Researcher: The target is a cytochrome c from a Gammaproteobacteria bacterium: MKKIPVLVVLILPFIASCSQSESINKNINNRWYTQNQVDEGKKIFVNNCAECHGKSGEGITADWRKKQKDGSYPPPPLDNSAHAWHHPLKLLKLTVNVGGTQIGGKMPAFKDKLSNQQIESAVAYFQNFWNDDIYSRWKKRGGLK

The starting design is a 77-residue minibinder: ALSAAERRRRRARRRLVQMLRRDLRRLLDDDGDDEDDEDADAERFARILRRFLRRFRAAGLDEDPRRFMDNVYDELN

Modelled complex:
Amino acid sequence: MKKIPVLVVLILPFIASCSQSESINKNINNRWYTQNQVDEGKKIFVNNCAECHGKSGEGITADWRKKQKDGSYPPPPLDNSAHAWHHPLKLLKLTVNVGGTQIGGKMPAFKDKLSNQQIESAVAYFQNFWNDDIYSRWKKRGGLK
Amino acid sequence: ALSAAERRRRRARRRLVQMLRRDLRRLLDDDGDDEDDEDADAERFARILRRFLRRFRAAGLDEDPRRFMDNVYDELN
Repeated sequence: MKKIPVLVVLILPFIASCSQSESINKNINNRWYTQNQVDEGKKIFVNNCAECHGKSGEGITADWRKKQKDGSYPPPPLDNSAHAWHHPLKLLKLTVNVGGTQIGGKMPAFKDKLSNQQIESAVAYFQNFWNDDIYSRWKKRGGLK
Repeated sequence: ALSAAERRRRRARRRLVQMLRRDLRRLLDDDGDDEDDEDADAERFARILRRFLRRFRAAGLDEDPRRFMDNVYDELN
């Protein structure tokens, strides 16, 4: 009878190699998200978010608090300079999912364009714009609840 | 002295703050630990936004509704 253990032994080295790929999923900077989520989120952010929020979340106008010529308010910055860091992770994700049109904004809903995992990765990427002081304050205010 | 219309607007504003505070607290405090609950949370959030904007417009408030909601959320924490 042929021994299955011989083929299993040959496969075991590949299983050990898979554990090295898991190291890229470690949390970074003592934060909730992993490097893999940041890398994935960068692609999503560049393709879906940066046009309105800026490549580094800095916004697209000089003063986001002032109405534009068409009477609308511009997209707010997502970095330390505005209010995104006031919201818990759950609300940040829901805002991307649902968008802002139902509250009179121009942000589209991403529910049918991005998965929940992709939305979370995009949030991880722009939270990486926050310095450690702002992230710590966000966490202390219940950002992860 | 405030006009009757201004007094009605201020009362409507206070009630809107109370409603939004309750709705957001309930949304954020509910224990939805699995992925099916994420879609339910999104549906609830969308309903909160629609009800809020409808009442916000009916109250005649001259504010940015997005910043109004941000300010209410900040008061929760």

Where does it sit?

Modeller: On the target's helical residues Lys90, Leu91, Lys93, Leu94 and Val98, and on loops bearing Tyr73, His87, Gln102 and Ile103. Every structure and outcome here is computed, and none is measured. Each mutant is compared with the working design, the best so far. Substitutions are always in the binder, and their contact partners belong to the target.

Researcher: What does Phe52 to Tyr do?

Modeller: It is predicted to impair binding. Phe52, in the binder's second helix, rests against the target's Ile103, while tyrosine finds no stable partner. Its hydroxyl may suit that nonpolar spot poorly.

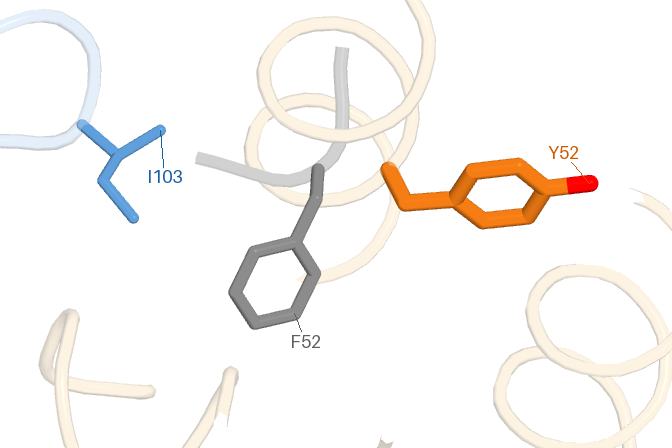
Phe52 to Tyr beside target Ile103, with the old side chain gray, the new one orange and target residues blue. In every panel, a dashed line is a polar contact in that particular model; the text goes by what most predictions agree on, which may be fewer bonds.

Researcher: And Phe45 to Leu, Leu49 to Ile and Asp74 to Leu?

Modeller: Predicted binding is reduced. Phe45 spans the target's Leu91, Leu94 and Val98, whereas leucine reaches only Leu94. Residue 49 shifts from Ile103 to Gln102, and Leu74 cannot keep aspartate's hydrogen bond to His86. Any of these could contribute.

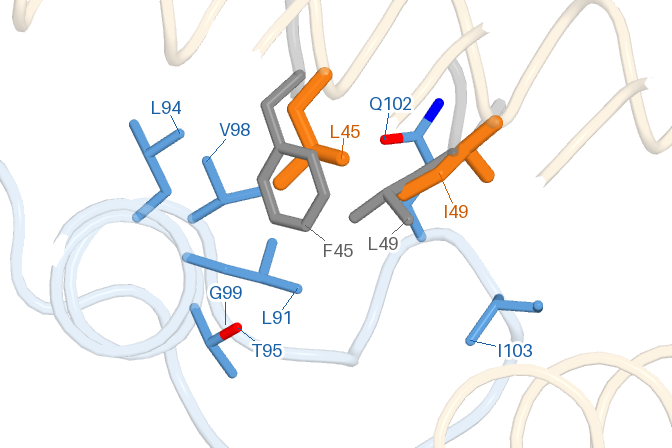
Phe45 to Leu and Leu49 to Ile, with target Leu91, Leu94, Val98, Gln102 and Ile103.

Researcher: Leu27 to Pro, in the first helix?

Modeller: That is predicted to be harmful. Leu27 touches the target's Leu94 and hydrogen-bonds to Lys90 through its backbone. Proline does neither, and may distort the helix.

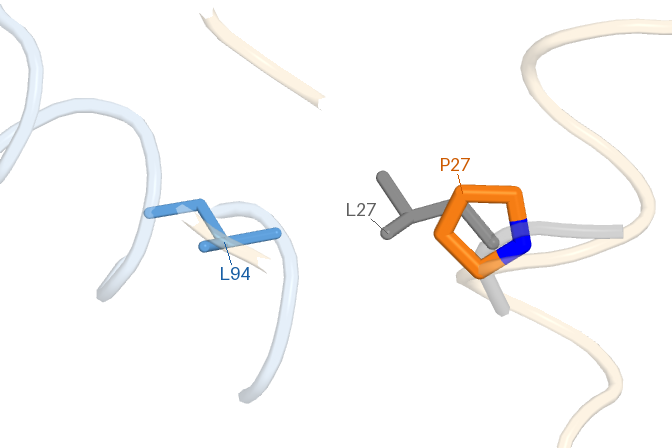
Leu27 to Pro near target Leu94.

Researcher: What about Arg66 to Ala with Arg67 to Gln, in the third helix?

Modeller: The pair is predicted to improve binding and becomes the working design. Arg67 lay close to the target's Arg65, while neutral glutamine settles against the target's Tyr73. Ala66 keeps only the Ile103 contact. Relief of charge repulsion is plausible, though neither substitution is isolated.

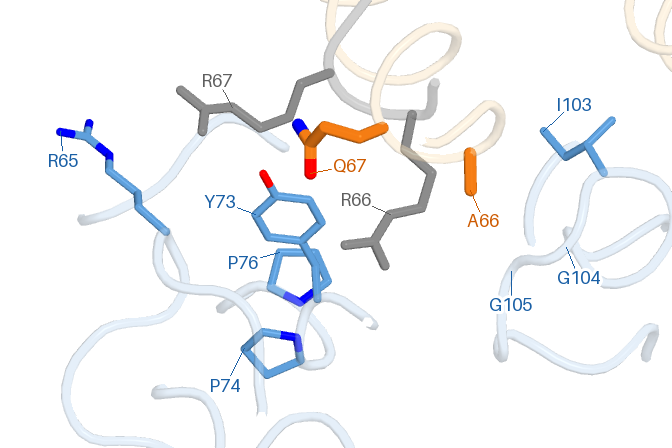
Arg66 to Ala and Arg67 to Gln, with target Arg65, Tyr73, Ile103 and Gly105.

Researcher: Ala66 to Glu, with the binder's Tyr73 to Asp?

Modeller: Predicted binding is essentially unchanged, so the working design stays. Glu66 adds contact with the target's Gly105, and Asp73 touches His87 and Leu91 as tyrosine did. The ring seems dispensable.

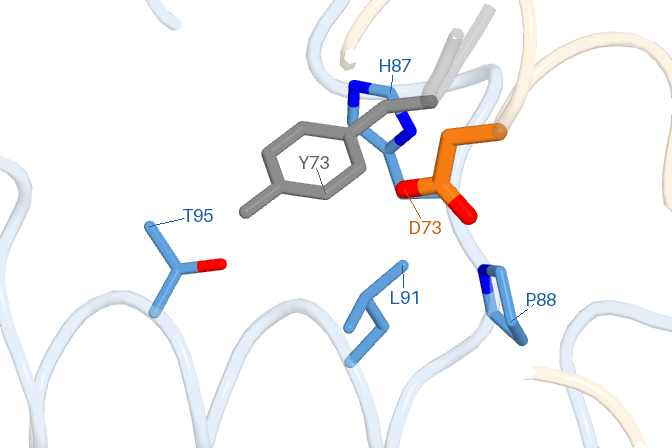
Binder Tyr73 to Asp beside target His87 and Leu91.

Researcher: How does Phe52 to Pro fare?

Modeller: It is predicted to be harmful. Like tyrosine, proline loses the target's Ile103, and it lacks the backbone hydrogen that a helix needs.

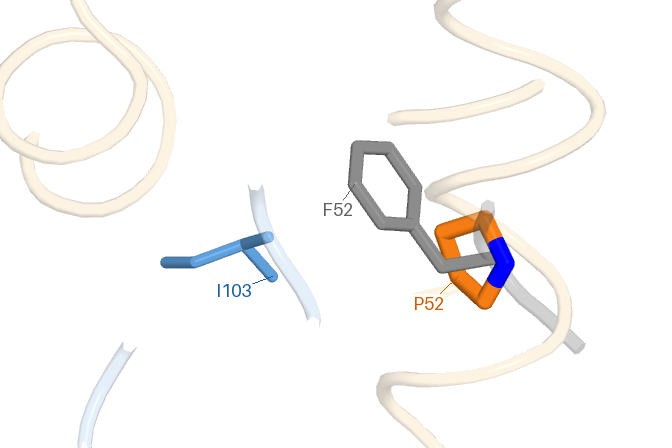
Phe52 to Pro near target Ile103.

Researcher: Glu35 to Tyr and Asp39 to Leu?

Modeller: They are predicted to impair binding. Both second-helix acids only graze the target's Asn116, and neither replacement finds a lasting partner. Such faint contacts explain little.

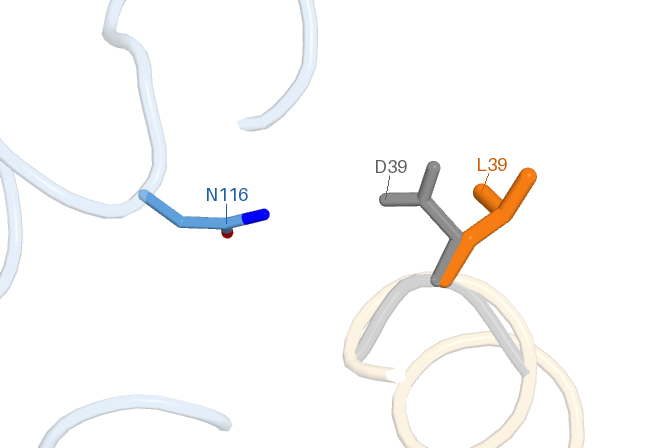
Asp39 to Leu near target Asn116.

Researcher: Take Asp64 to Ile, Gln67 to His and Asn77 to His.

Modeller: Predicted binding is greatly reduced. Residues 64 and 67 both leave the target's Tyr73, with His67 moving to Trp64 and Arg65. At the binder's tail, His77 loses asparagine's hydrogen bond to the Arg141 backbone.

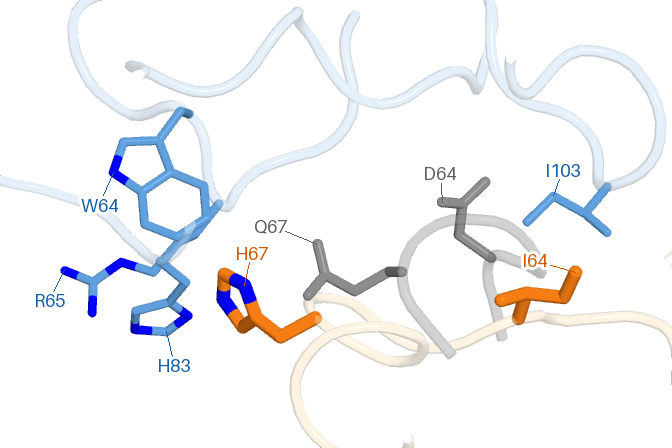
Gln67 to His and Asp64 to Ile, with the old binder laid onto the new pose, near target Trp64, Arg65 and Ile103.

Researcher: Phe45 to Val with Ala46 to Val?

Modeller: These are predicted to be very harmful. Val46 gains contact with the target's Val98 and Gln102, but Val45 falls short of Leu91. Valine also favors helices poorly, which may add to the cost.

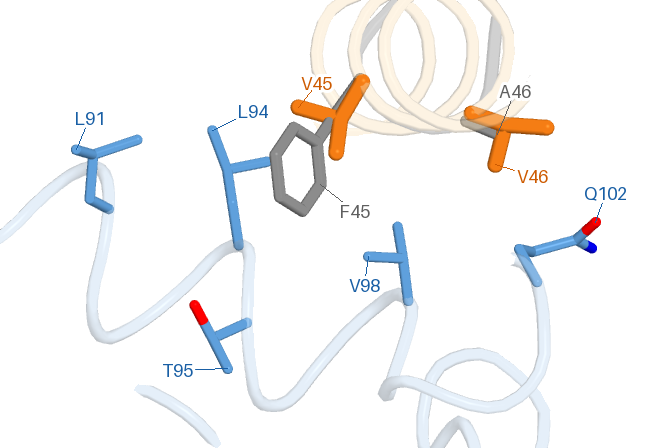
Phe45 to Val and Ala46 to Val, with target Leu91, Leu94, Val98 and Gln102.

Researcher: Arg50 to Tyr and Asp74 to Tyr?

Modeller: Together they are predicted to impair binding. Tyr74 lies against the target's Trp85, His86 and Arg141, but the hydrogen bonds from Asp74 to His83 and Arg50 to Gln102 disappear. The added bulk apparently fails to compensate.

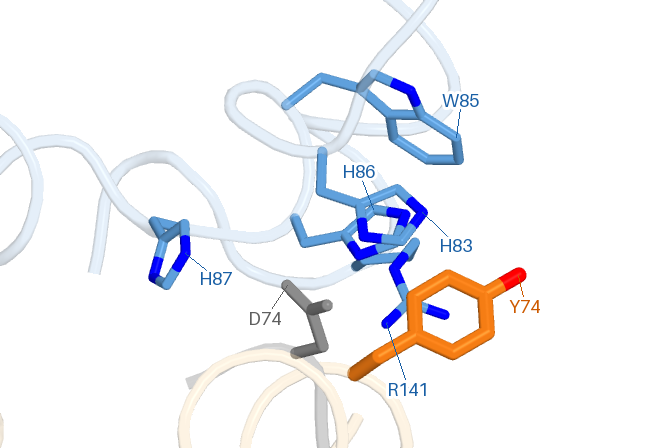
Asp74 to Tyr among target His83, Trp85, His86 and Arg141.

Researcher: What of Ala42 to Tyr, Pro65 to Met and Gln67 to Ile?

Modeller: Predicted binding is sharply reduced, and no reliable arrangement of the complex emerges. Ala42 sat just off the target's Leu94, Asn97 and Val98, perhaps with too little room for a ring. Pro65 skimmed Ile103 and Gln67 touched the target's Tyr73, so the cause remains open.

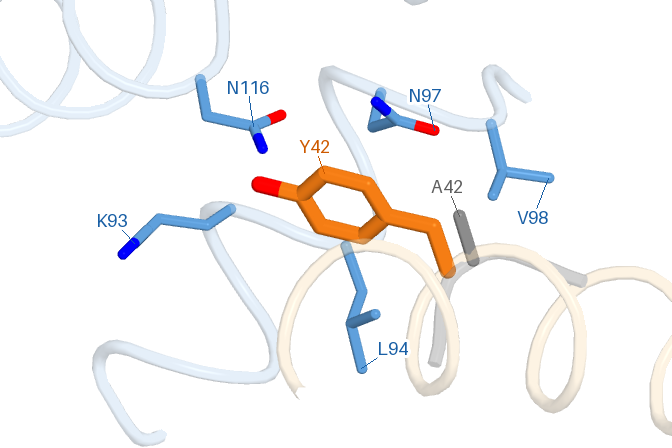
Ala42 to Tyr near target Leu94, Asn97 and Val98.

Researcher: The binder's Tyr73 to Glu?

Modeller: This is predicted to be helpful and is carried forward. Glutamate keeps contact with the target's Leu91 but lets go of His87. An acid might suit this lysine- and histidine-rich face, but no new salt bridge appears, and the contacts don't explain the gain.

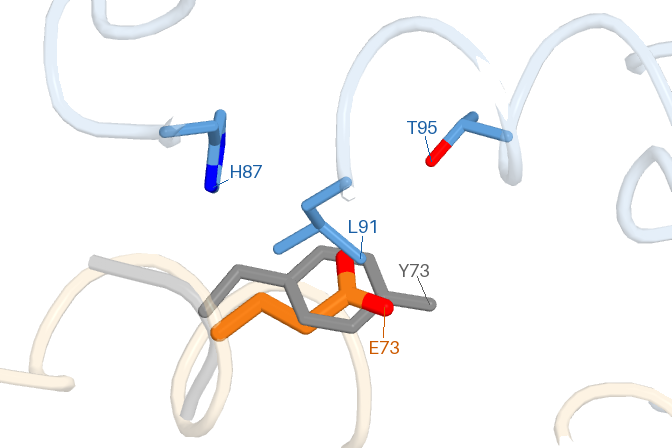
Binder Tyr73 to Glu beside target His87 and Leu91.

Researcher: Asp41 to Trp with Ala66 to Tyr?

Modeller: They are predicted to impair binding severely, leaving the binder's placement uncertain. Tryptophan cannot make Asp41's salt bridge to the target's Lys90, and a ring at 66 may crowd the Ile103 loop.

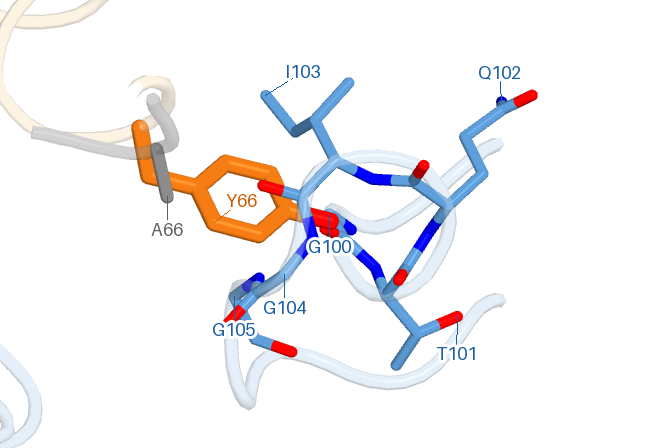
Ala66 to Tyr, with the mutant laid onto the earlier design's pose, beside target Gln102, Ile103 and Gly105.

Researcher: Asp30 to Leu, Glu38 to Thr and Phe45 to Leu?

Modeller: That combination is predicted to be very harmful. Loop residue 30 keeps its backbone hydrogen bond to the target's Lys90, but Thr38 loses glutamate's salt bridge to Lys93, and Leu45 again misses Leu91.

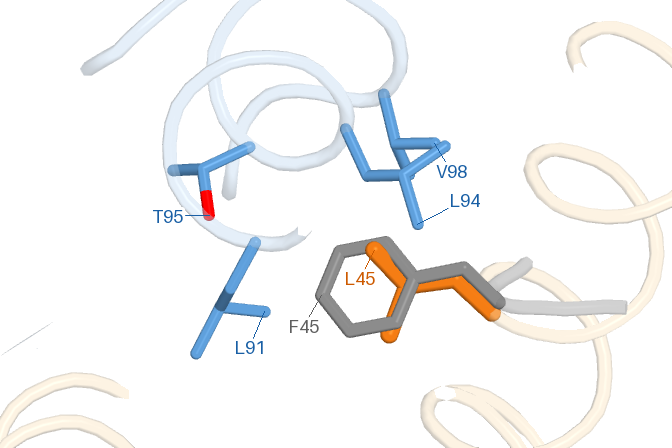
Phe45 to Leu facing target Leu91, Leu94 and Val98.

Researcher: And Leu27 to Tyr, Phe45 to Ile and Pro65 to Met?

Modeller: Predicted binding is much reduced, with no dependable model of the complex. Leu27 and Phe45 both met the target's Leu94, so changing them together may spoil that hydrophobic fit. Met65 could also matter.

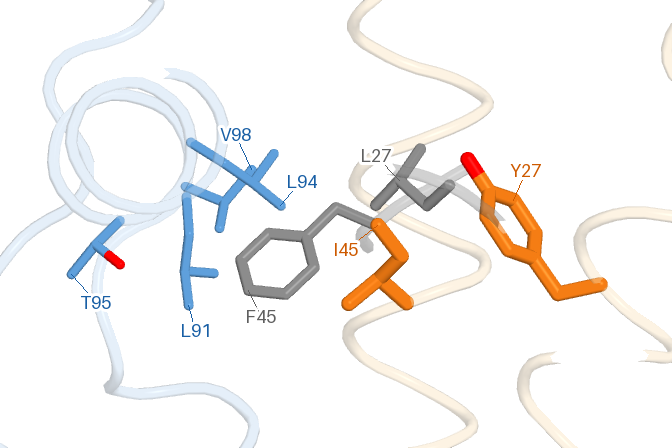
Phe45 to Ile and Leu27 to Tyr, with target Leu91, Leu94 and Val98.

Researcher: Asp41 to Glu, Leu49 to Phe and Leu76 to Met?

Modeller: The set is predicted to be harmful. Glu41 preserves the salt bridge to the target's Lys90, Phe49 trades Gln102 for Val98, and residue 76 loses a faint touch on Leu91. Binder Leu27 also loses its hydrogen bond to Lys90. No single cause stands out.

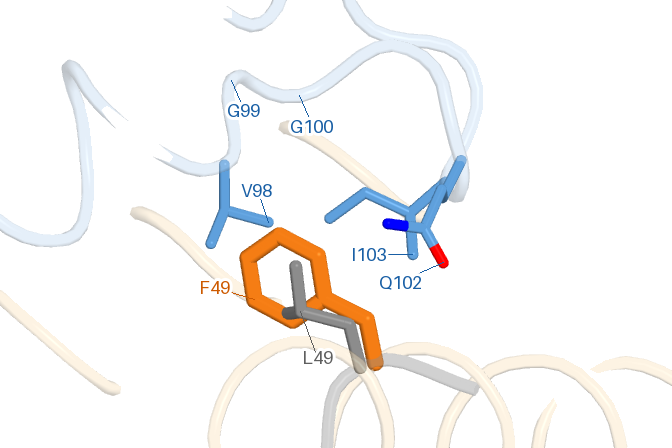
Leu49 to Phe near target Val98, Gln102 and Ile103.

Researcher: Ala4 to Pro, Leu49 to Gln and Asp70 to Gln?

Modeller: Predicted binding is improved, and all three enter the working design. Gln49 keeps leucine's contacts with the target's Gln102 and Ile103 while adding hydrogen bonds to Gln102 and the Gly99 backbone. Gln70 bonds to His87, where aspartate had no steady partner. Residue 4 stays off the interface, so the amides probably account for the gain, even as binder Phe52 leaves Ile103.

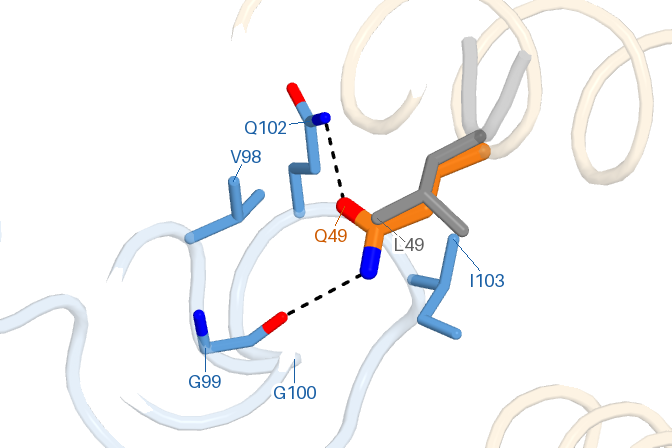
Leu49 to Gln beside target Gly99, Gln102 and Ile103.

Researcher: Leu28 to Pro, Gln67 to Pro and Gln70 to Ile?

Modeller: These are predicted to impair binding greatly. Pro28 gives up leucine's packing against the target's Pro88, Lys90 and Leu91, and Ile70 bonds to His87 only through its backbone. The Glu38 salt bridge to Lys93 also goes. Both prolines fall in helices and may distort them.

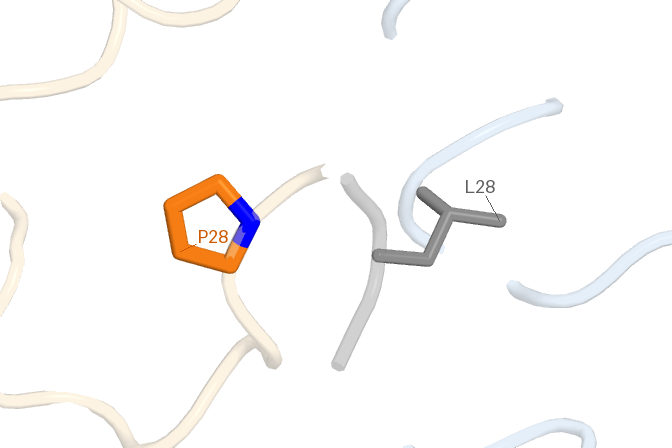
Leu28 to Pro, with the old binder laid onto the new pose and no target residue close enough to draw.

Researcher: Which design comes out best?

Modeller: The one carrying Pro4, Gln49, Ala66, Gln67, Gln70 and Glu73. Its predicted binding is greatly improved over the start, with a confidently modelled interface: ALSPAERRRRRARRRLVQMLRRDLRRLLDDDGDDEDDEDADAERFARIQRRFLRRFRAAGLDEDPAQFMQNVEDELN

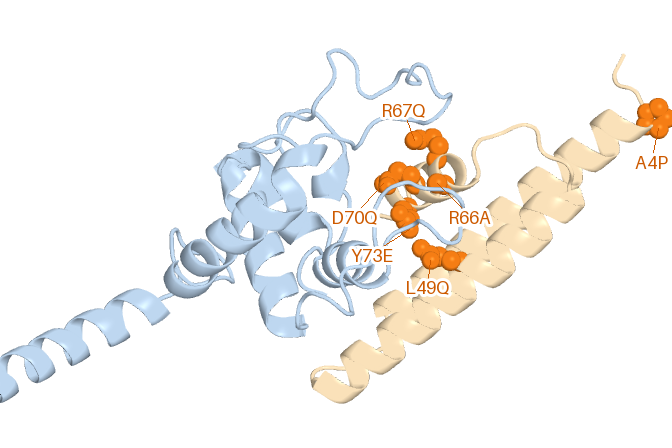
The whole final complex, with the target pale blue, the binder pale orange and side chains that differ from the start as orange spheres.

Researcher: So what does this target want from a binder?

Modeller: The predictions favor a hydrophobic center, with binder Phe45, Leu27 and Leu28 covering the target's Leu91, Leu94 and Val98. Beside it, they favor acids at binder positions 38 and 41 to meet Lys93 and Lys90. At the edges, they favor hydrogen bonders: Gln49 for the Gly99 to Gln102 loop, and Gln70 and Asp74 for the histidines. Glutamate is preferred to tyrosine at binder position 73, and Phe52 to either replacement tried.

They argue against a positive charge near the target's Arg65, smaller side chains at binder position 45, rings at 42 or 66, and new prolines in the helices at the interface. Much of this rests on combined substitutions, so individual preferences remain inferences.